The target is a SpoVT-AbrB domain-containing protein, or possibly one domain of it. Its binding site combines a patch of β-strands with the surrounding loops, and the binder is a nanobody of 123 residues.

Target sequence: MSGDKKKKTKRTVKGQLVLKTFARTTKSESLGVYLQTAEESFLIRPAAGNPFMDNPLAALAGKFIEATGRKSDYVFFADSWKEIPEDEAR

Starting nanobody: QVQLVESGGGLVQPGGSLRLSCAASGRIFSLIMINWVRQPPGKGLEWVSGIMWSDDFDVYADSVEGRFTIIRDNDKKMVYLQMTSLKTEDTAVYYCAKDDVRSVLRSSRHLSEGQGTQVTVSS

Modelled complex:
Amino acid sequence: MSGDKKKKTKRTVKGQLVLKTFARTTKSESLGVYLQTAEESFLIRPAAGNPFMDNPLAALAGKFIEATGRKSDYVFFADSWKEIPEDEAR
Amino acid sequence: QVQLVESGGGLVQPGGSLRLSCAASGRIFSLIMINWVRQPPGKGLEWVSGIMWSDDFDVYADSVEGRFTIIRDNDKKMVYLQMTSLKTEDTAVYYCAKDDVRSVLRSSRHLSEGQGTQVTVSS
């Protein structure tokens, strides 16, 4: 077996934060934070975790952000983010 | 439901190495992250590292990056924490925990069902 480990490349993304359900219900347990970019929409959360802390990006829902991090599966793990004006989100 | 049990703690000298094990049982879906958290004596819980169940995406707290490596073995349903260059500040009870990465809410109240595993770094 190769044991091959493929590193994810860091990248910067811009878009609008939105809350969406991911289990076809409106229960809070089924809400995720998504970043909507010009080309796609994906889940986003901080890369560093505290298992007792909710996703702080939820408080920025509706805002436009720029984030730097790595994507795994359909989730972007952000190392950093900042709010940006809508015209900078493209 | 996923149940997690950790083991492998012990007494080591500063600069030493130790590997912790987290055994998973039950059903695991791809968007679960397995995390190591620790509780130093007299302090609250501190996140250490996490790895996605579906791939080798791993992440580390600044205080352990470069010294600790999280490793996944899906076939054995195991996650390991390989610790090297241990310091006295790494002394803690270590727990593994699952996290549904899709959710606004952390499912973090589900620490492992074990009592944790004690790591003591002392001369």

Residues are numbered sequentially along each chain, without an antibody numbering scheme. The target's strands present Phe22, Leu31, Leu43, Arg45, Arg70 and Phe77, while its loops supply Lys8 and the stretches Ala47 to Asn55 and Ser72 to Val75. Every mutation is in the binder, and each variant is built from, and compared with, the best design so far. None of these binders was made or tested, so all structures and outcomes are computed predictions.

## Variant 1: Phe57→Asp and Val59→Leu

Phe57 lies against target Arg70, Ser72 and Phe77, and Val59 against target Ala47. With Phe57→Asp and Val59→Leu, the design ranks worse. Leu59 adds a contact with target Phe77, but Asp57 touches only target Lys8 and Ser72. Removing an aromatic ring from this patch may cost more than leucine returns.

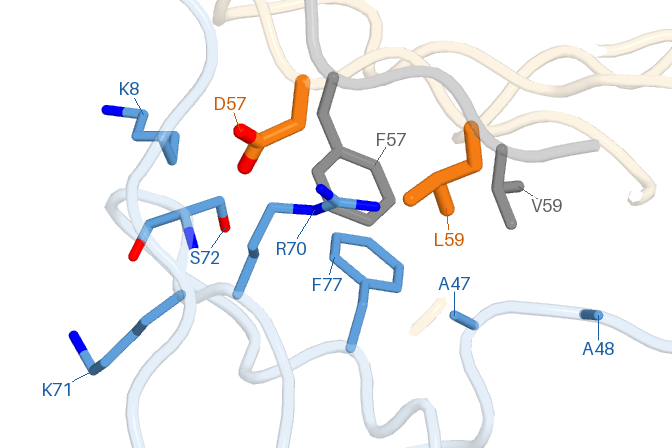
Phe57→Asp and Val59→Leu near target Ala47, Arg70 and Phe77, with old side chains gray, new ones orange and target residues blue. Only one of the repeated predictions is pictured each time, with dashes for its possible hydrogen bonds; the text goes by what most predictions agree on, which may be fewer bonds.

## Variant 2: Asp56→His and Ser108→Lys

Asp56 grazes target Asp4, while Ser108 hydrogen-bonds to the backbone of target Pro51 and touches Phe52. Asp56→His with Ser108→Lys leaves the ranking about level, and neither is kept. Both new residues make only glancing contacts, so the serine's bonds may be dispensable, or offset by new contacts elsewhere.

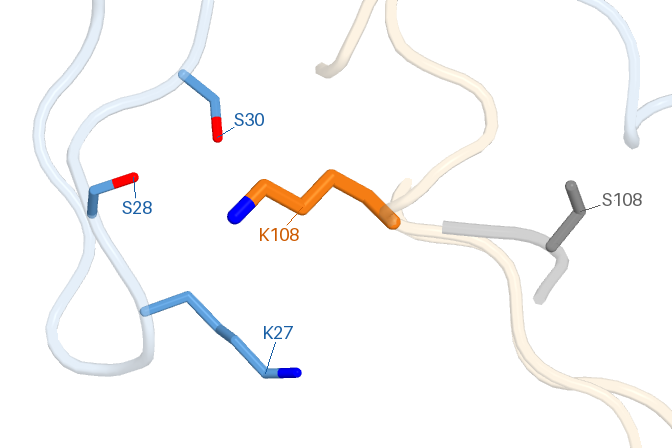
Ser108→Lys near target Lys27, Ser28 and Ser30, with the old binder superimposed on the new pose.

## Variant 3: Asp58→Trp and Leu105→Arg

Asp58 makes a backbone hydrogen bond to target Arg70, and Leu105 rests on target Ser28. The predicted effect of Asp58→Trp and Leu105→Arg is positive, and both are carried forward. Trp58 keeps the bond and also meets target Met1, Lys6 and Lys7, while Arg105 just reaches target Asp54. The broad indole ring suits lysine's hydrocarbon stem, but either mutation could be responsible.

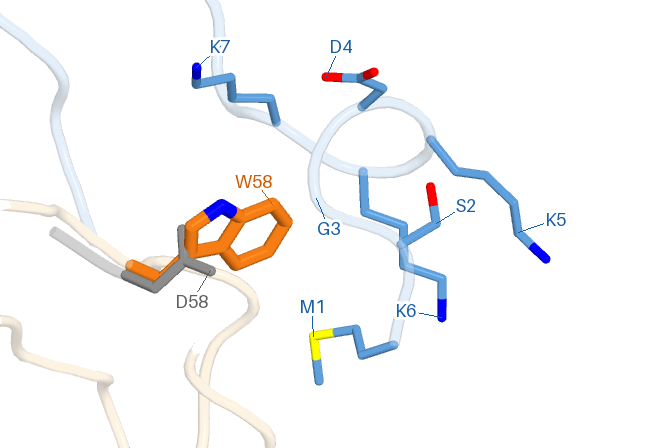
Asp58→Trp beside the target segment from Met1 to Lys7.

## Variant 4: Asp55→Met and His110→Phe

Asp55 forms a salt bridge with target Lys8 and hydrogen-bonds to Ser72 and the Asp73 backbone; His110 has no lasting partner. Asp55→Met and His110→Phe bring a predicted loss. Met55 touches target Ser72 and Asp73 without those polar bonds, which is the likely cost, and Phe110 remains unengaged.

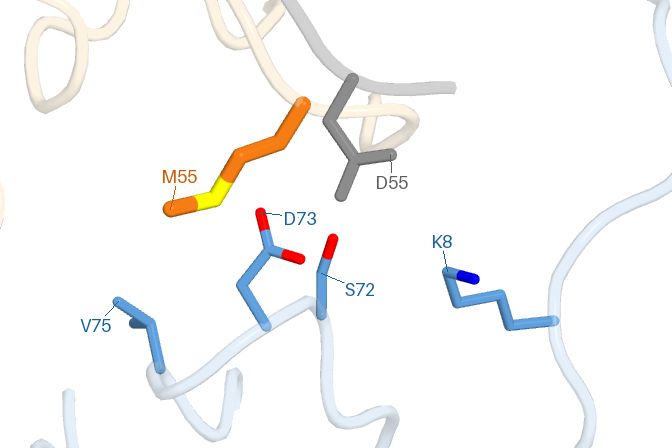
Asp55→Met among target Lys8, Ser72 and Asp73.

## Variant 5: Asp56→Lys and Ser103→Tyr

Asp56 now brushes target Lys6 and Lys8, and Ser103 skims target Phe22, Glu29 and Leu31. After Asp56→Lys and Ser103→Tyr, predicted binding is weaker. Lys56 meets target Lys7 and Tyr103 meets target Phe22, but binder Asp55 and Trp58 lose hydrogen bonds. A positive charge beside the target's lysines may be unfavorable, as may the tyrosine's bulk.

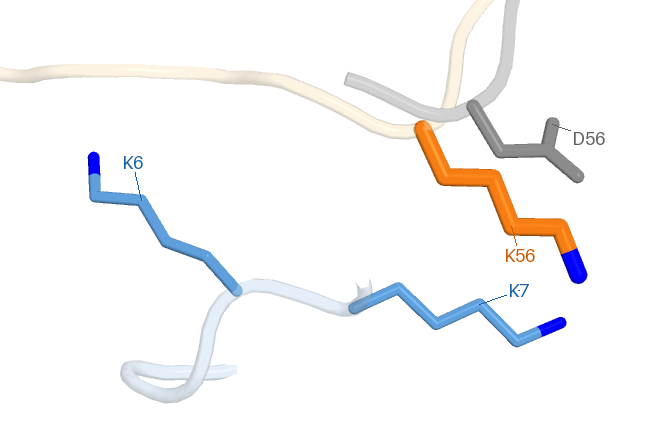
Asp56→Lys beside target Lys6 and Lys7.

## Variant 6: Leu31→Trp and Arg106→Lys

Binder Leu31 has no stable contact at this stage. Arg106 touches target Pro51 and Met53, makes a backbone hydrogen bond to Asp54, and sits near the like-charged Arg45. Combining Leu31→Trp with Arg106→Lys gives a predicted gain, making this the best design so far. Trp31 reaches target Tyr74, and Lys106 adds target Phe52 to the arginine's contacts. Better coverage of either aromatic ring could explain the gain.

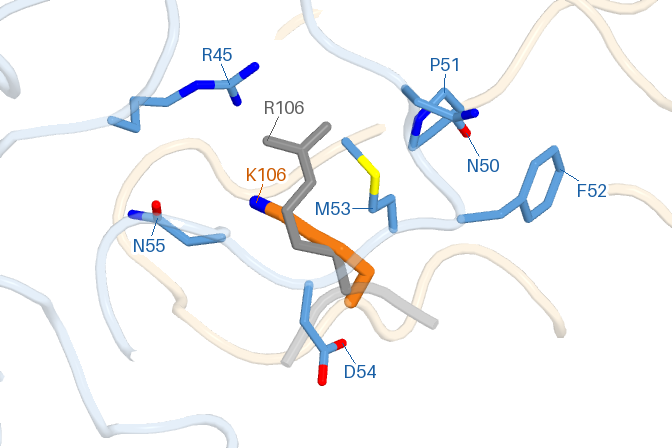
Arg106→Lys near target Arg45 and the loop from Asn50 to Asn55.

## Variant 7: Asp100→Ser and Lys106→Glu

Asp100 lightly touches target Phe22, whereas Lys106 lies along target Pro51 to Asp54. The variant with Asp100→Ser and Lys106→Glu ranks far worse. Neither new residue holds a contact. Although glutamate might seem a natural partner for target Arg45, the lysine's fit against the loop probably matters more than relieving charge repulsion.

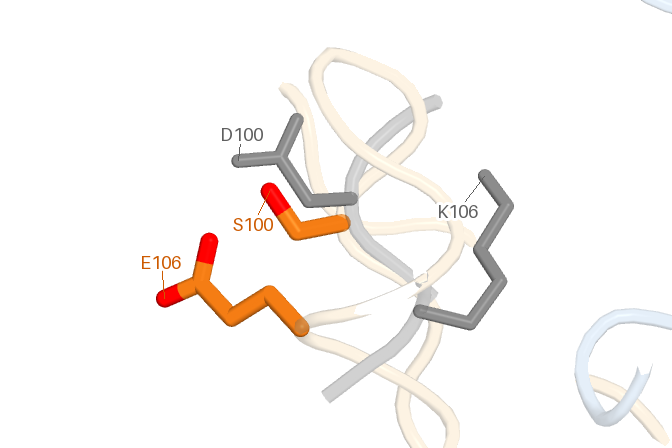
Lys106→Glu and Asp100→Ser, with the old binder superimposed on the new pose and no target residue within drawing range.

## Variant 8: Phe57→Ile and Asp99→Glu

Phe57 contacts target Arg70 and Phe77, and Asp99 forms a salt bridge with target Arg45 while touching Pro51. The predicted effect of Phe57→Ile and Asp99→Glu is negative. Glu99 retains both partners, while Ile57 trades target Arg70 for Ser72. A branched side chain may fit less well than a flat ring, though the longer acid could also contribute.

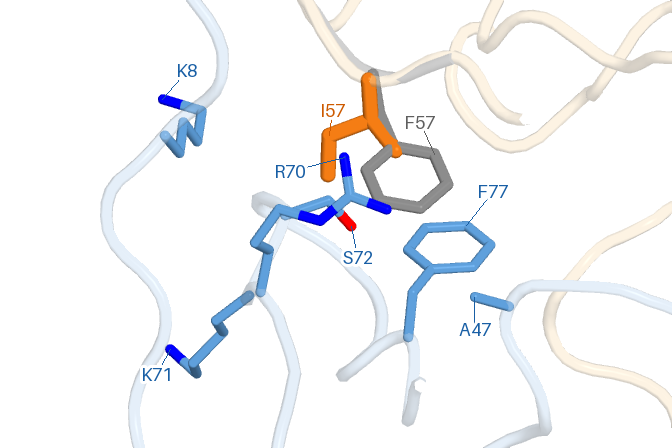
Phe57→Ile near target Arg70, Ser72 and Phe77.

## Variant 9: Asn35→Ile and Arg109→Ser

Asn35 sits against target Pro51, and Arg109 grazes target Phe52. Asn35→Ile and Arg109→Ser weaken predicted binding. Ile35 still meets the proline, Ser109 has no regular partner, and binder Trp47 loses target Asn50. These small shifts do not clearly explain the result.

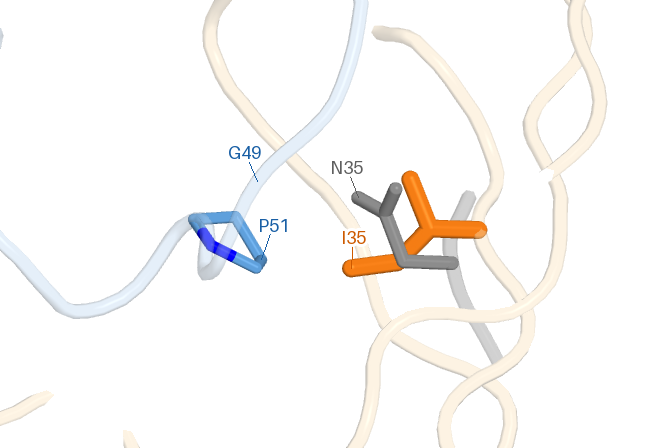
Asn35→Ile beside target Gly49 and Pro51.

## Variant 10: Val59→Ile and Arg102→Tyr

Val59 touches target Ala47, and Arg102 lies across target Phe22 and Leu43. A large predicted loss follows Val59→Ile and Arg102→Tyr. Both positions keep their partners, and Tyr102 even adds target Arg24, Tyr74 and Val75. The contacts do not account for the loss, and touching more of the target evidently need not improve a design.

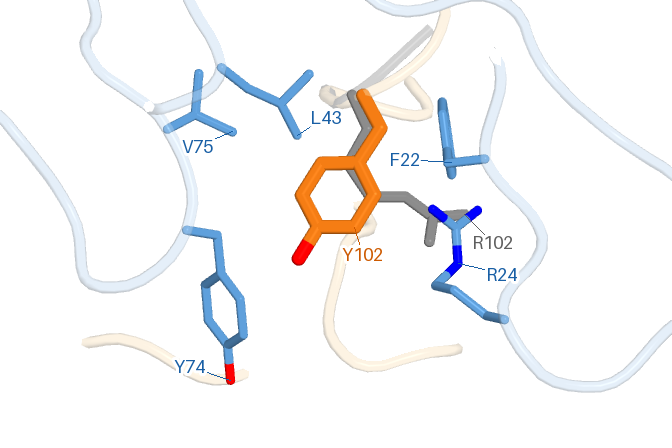
Arg102→Tyr among target Phe22, Arg24, Leu43 and Tyr74.

## Variant 11: Arg102→Lys and Ser108→Tyr

Arg102→Lys alters the same contact with target Phe22 and Leu43, while Ser108→Tyr enlarges a residue that now only skims target Phe52. Predicted binding is much weaker. Lys102 preserves the charge and partners, and Tyr108 settles against Phe52, so the contacts offer little explanation. Arginine's flat guanidinium group may matter, or the tyrosine may be too bulky.

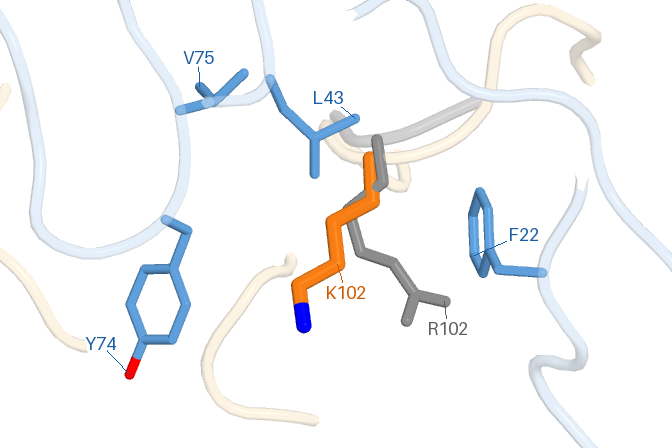
Arg102→Lys near target Phe22 and Leu43.

## Variant 12: Asp55→Gln and Asp56→Thr

In the best design so far, Asp55 and Asp56 form salt bridges with target Lys8 and Lys5, respectively, and Asp55 also bonds to target Ser72 and Asp73. With Asp55→Gln and Asp56→Thr, the variant ranks worse. Gln55 disengages, and Thr56 only brushes Lys8. As in variant 4, losing the polar network at position 55 is a plausible cause.

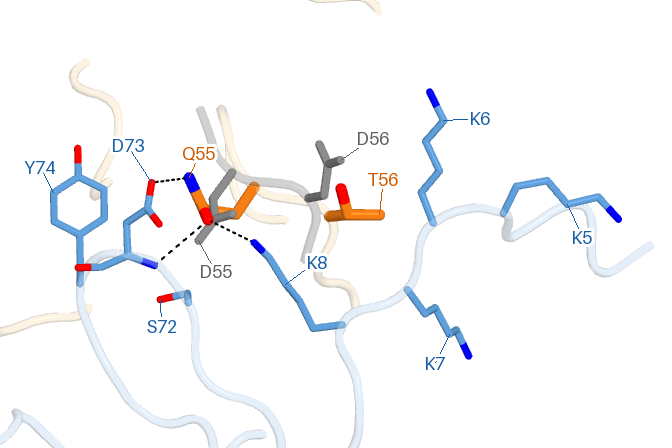
Asp55→Gln and Asp56→Thr near target Lys5, Lys8, Ser72 and Asp73.

## Variant 13: Trp31→Leu and Arg102→Glu

Trp31→Leu removes the ring that meets target Tyr74, and Arg102→Glu reverses the charge over target Phe22 and Leu43. The design ranks far worse. It cannot be placed reliably on the target, so no new contacts can be assigned. An acid probably suits this hydrophobic patch poorly, but the missing tryptophan may matter too.

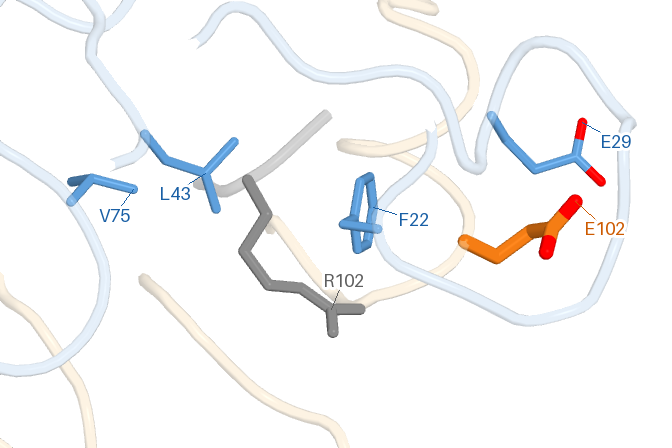
Arg102→Glu near target Phe22, Glu29 and Leu43, with the variant superimposed on the earlier design's pose.

## Variant 14: Trp31→Leu and Val104→Pro

Trp31→Leu, at the contact with target Tyr74, is now paired with Val104→Pro. Val104 bonds backbone to backbone with target Leu31 and Asn55 and nestles against target Leu31, Gly32 and Ala58. The predicted effect is strongly negative. Binder Leu31 finds no stable partner, and Pro104 keeps the Asn55 bond but loses the other. Proline lacks a backbone NH, which likely explains that broken bond and perhaps part of the decline.

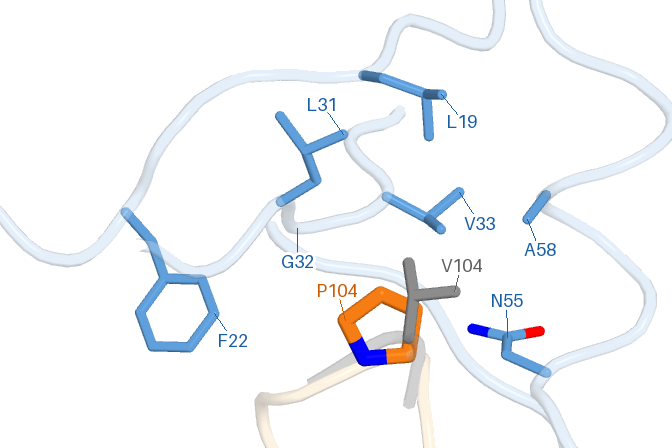
Val104→Pro among target Leu31, Val33, Asn55 and Ala58.

## Variant 15: Asp56→Tyr and Leu111→Pro

Asp56 pairs with target Lys5, while Leu111 makes no persistent contact. With Asp56→Tyr and Leu111→Pro, the design ranks better, and both mutations are kept. Tyr56 gives up the salt bridge and only grazes target Lys8. Pro111 and binder Ala97 now meet target Phe52, and binder Arg109 forms a salt bridge with target Asp54. A closer fit around this loop may outweigh the contacts lost with the target's lysines.

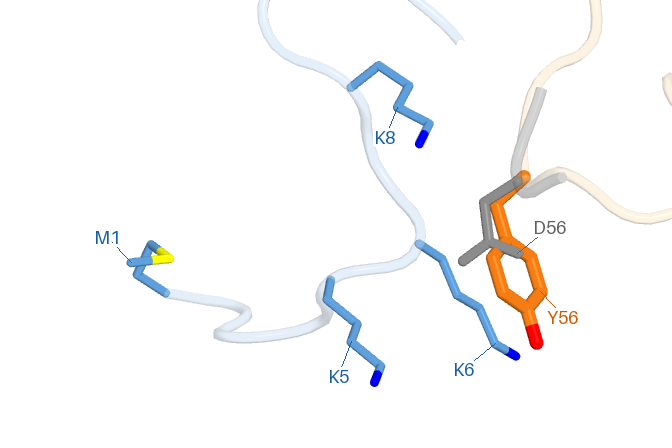
Asp56→Tyr near target Met1, Lys5, Lys6 and Lys8.

## Variant 16: Phe57→Met and Val101→Tyr

Phe57 rests on target Arg70 and Phe77, and Val101 on target Val75 and Phe77. Phe57→Met and Val101→Tyr produce a large predicted loss. The new residues keep these partners, but binder Ser30 and Trp31 lose hold of target Tyr74. The larger side chain at 101 may disturb that neighboring contact, and losing the ring at 57 may add to the cost.

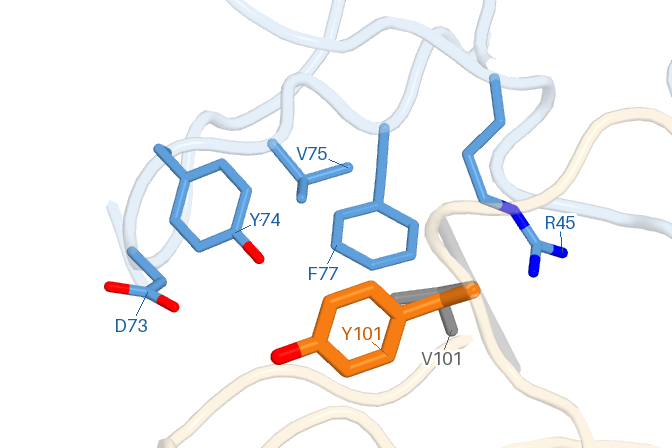
Val101→Tyr near target Tyr74, Val75 and Phe77.

## Variant 17: Ser103→Tyr and Val104→Arg

Ser103 skims target Phe22, Leu31 and Asn55, while Val104 fits against target Leu31, Gly32 and Ala58. Predicted binding weakens with Ser103→Tyr and Val104→Arg. Tyr103 contacts target Phe22 and Ser30. Arg104 keeps both backbone bonds but exchanges target Gly32 and Ala58 for Leu19. Compact valine may fit this spot better, although Tyr103 also accompanies the loss in variant 5.

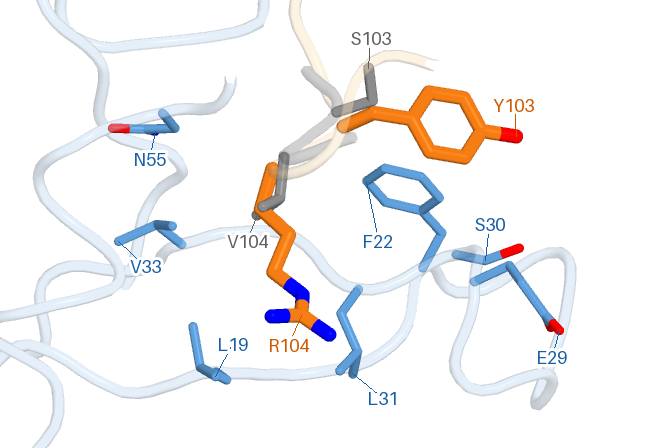
Val104→Arg and Ser103→Tyr near target Leu19, Phe22, Ser30 and Leu31.

## Variant 18: Trp58→Ala and Lys106→Leu

Trp58 now only brushes target Arg70, while Lys106 still follows target Pro51 to Asp54. With Trp58→Ala and Lys106→Leu, the variant ranks far worse. Ala58 keeps its faint contact, Leu106 merely grazes Asp54, and binder Asp55 loses its salt bridge to target Lys8. Together with variant 7, this suggests that the loop prefers a long, positive side chain at 106.

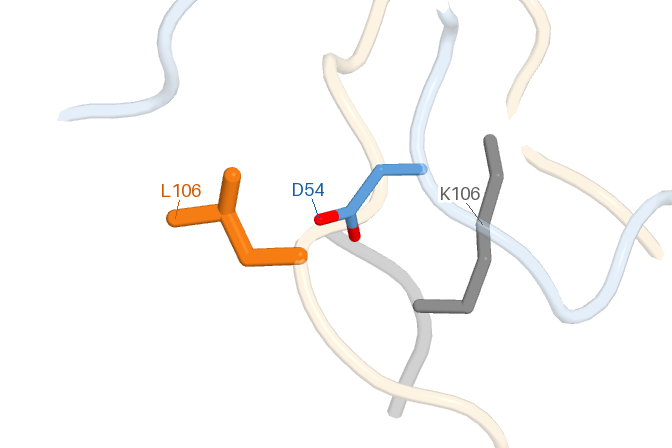
Lys106→Leu near target Asp54, with the old binder superimposed on the new pose.

## The final design and the target's preferences

The best design overall is variant 15, which ranks far better than the start and has a confidently predicted interface. It carries Leu31→Trp, Asp56→Tyr, Asp58→Trp, Leu105→Arg, Arg106→Lys and Leu111→Pro.

Final nanobody: QVQLVESGGGLVQPGGSLRLSCAASGRIFSWIMINWVRQPPGKGLEWVSGIMWSDYFWVYADSVEGRFTIIRDNDKKMVYLQMTSLKTEDTAVYYCAKDDVRSVRKSSRHPSEGQGTQVTVSS

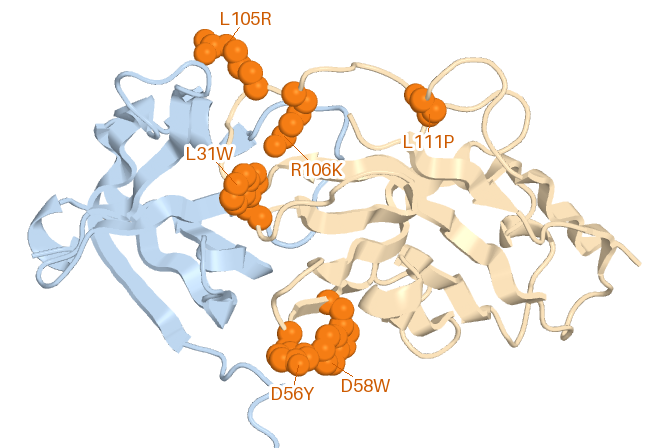
The whole final complex, with the target pale blue, the binder pale orange and side chains that differ from the start as orange spheres.

Because the mutations come in pairs, each single-position preference is an inference. The predictions favor a binder that surrounds target Pro51 and Phe52, here using Asn35, Val37, Leu45, Ala97, Lys106, Ser108 and Pro111, with Trp47 against the preceding loop residues. They also favor aromatic rings at binder positions 31 and 57, facing target Tyr74 and Phe77, and arginine at 102, across target Phe22 and Leu43. Small hydrophobic side chains suit positions 101 and 104, with the backbone at 104 free to hydrogen-bond. Binder Asp55, Asp99 and Arg109 supply complementary charges for target Lys8, Arg45 and Asp54, respectively, whereas the salt bridge at position 56 appears expendable.

The predictions disfavor replacing binder Arg102 or Phe57, neutralizing Asp55, placing tyrosine at 101 or 103, putting proline or arginine at 104, and using glutamate or leucine at 106. They favor keeping these central side chains while adding contacts around target Phe52 and Tyr74.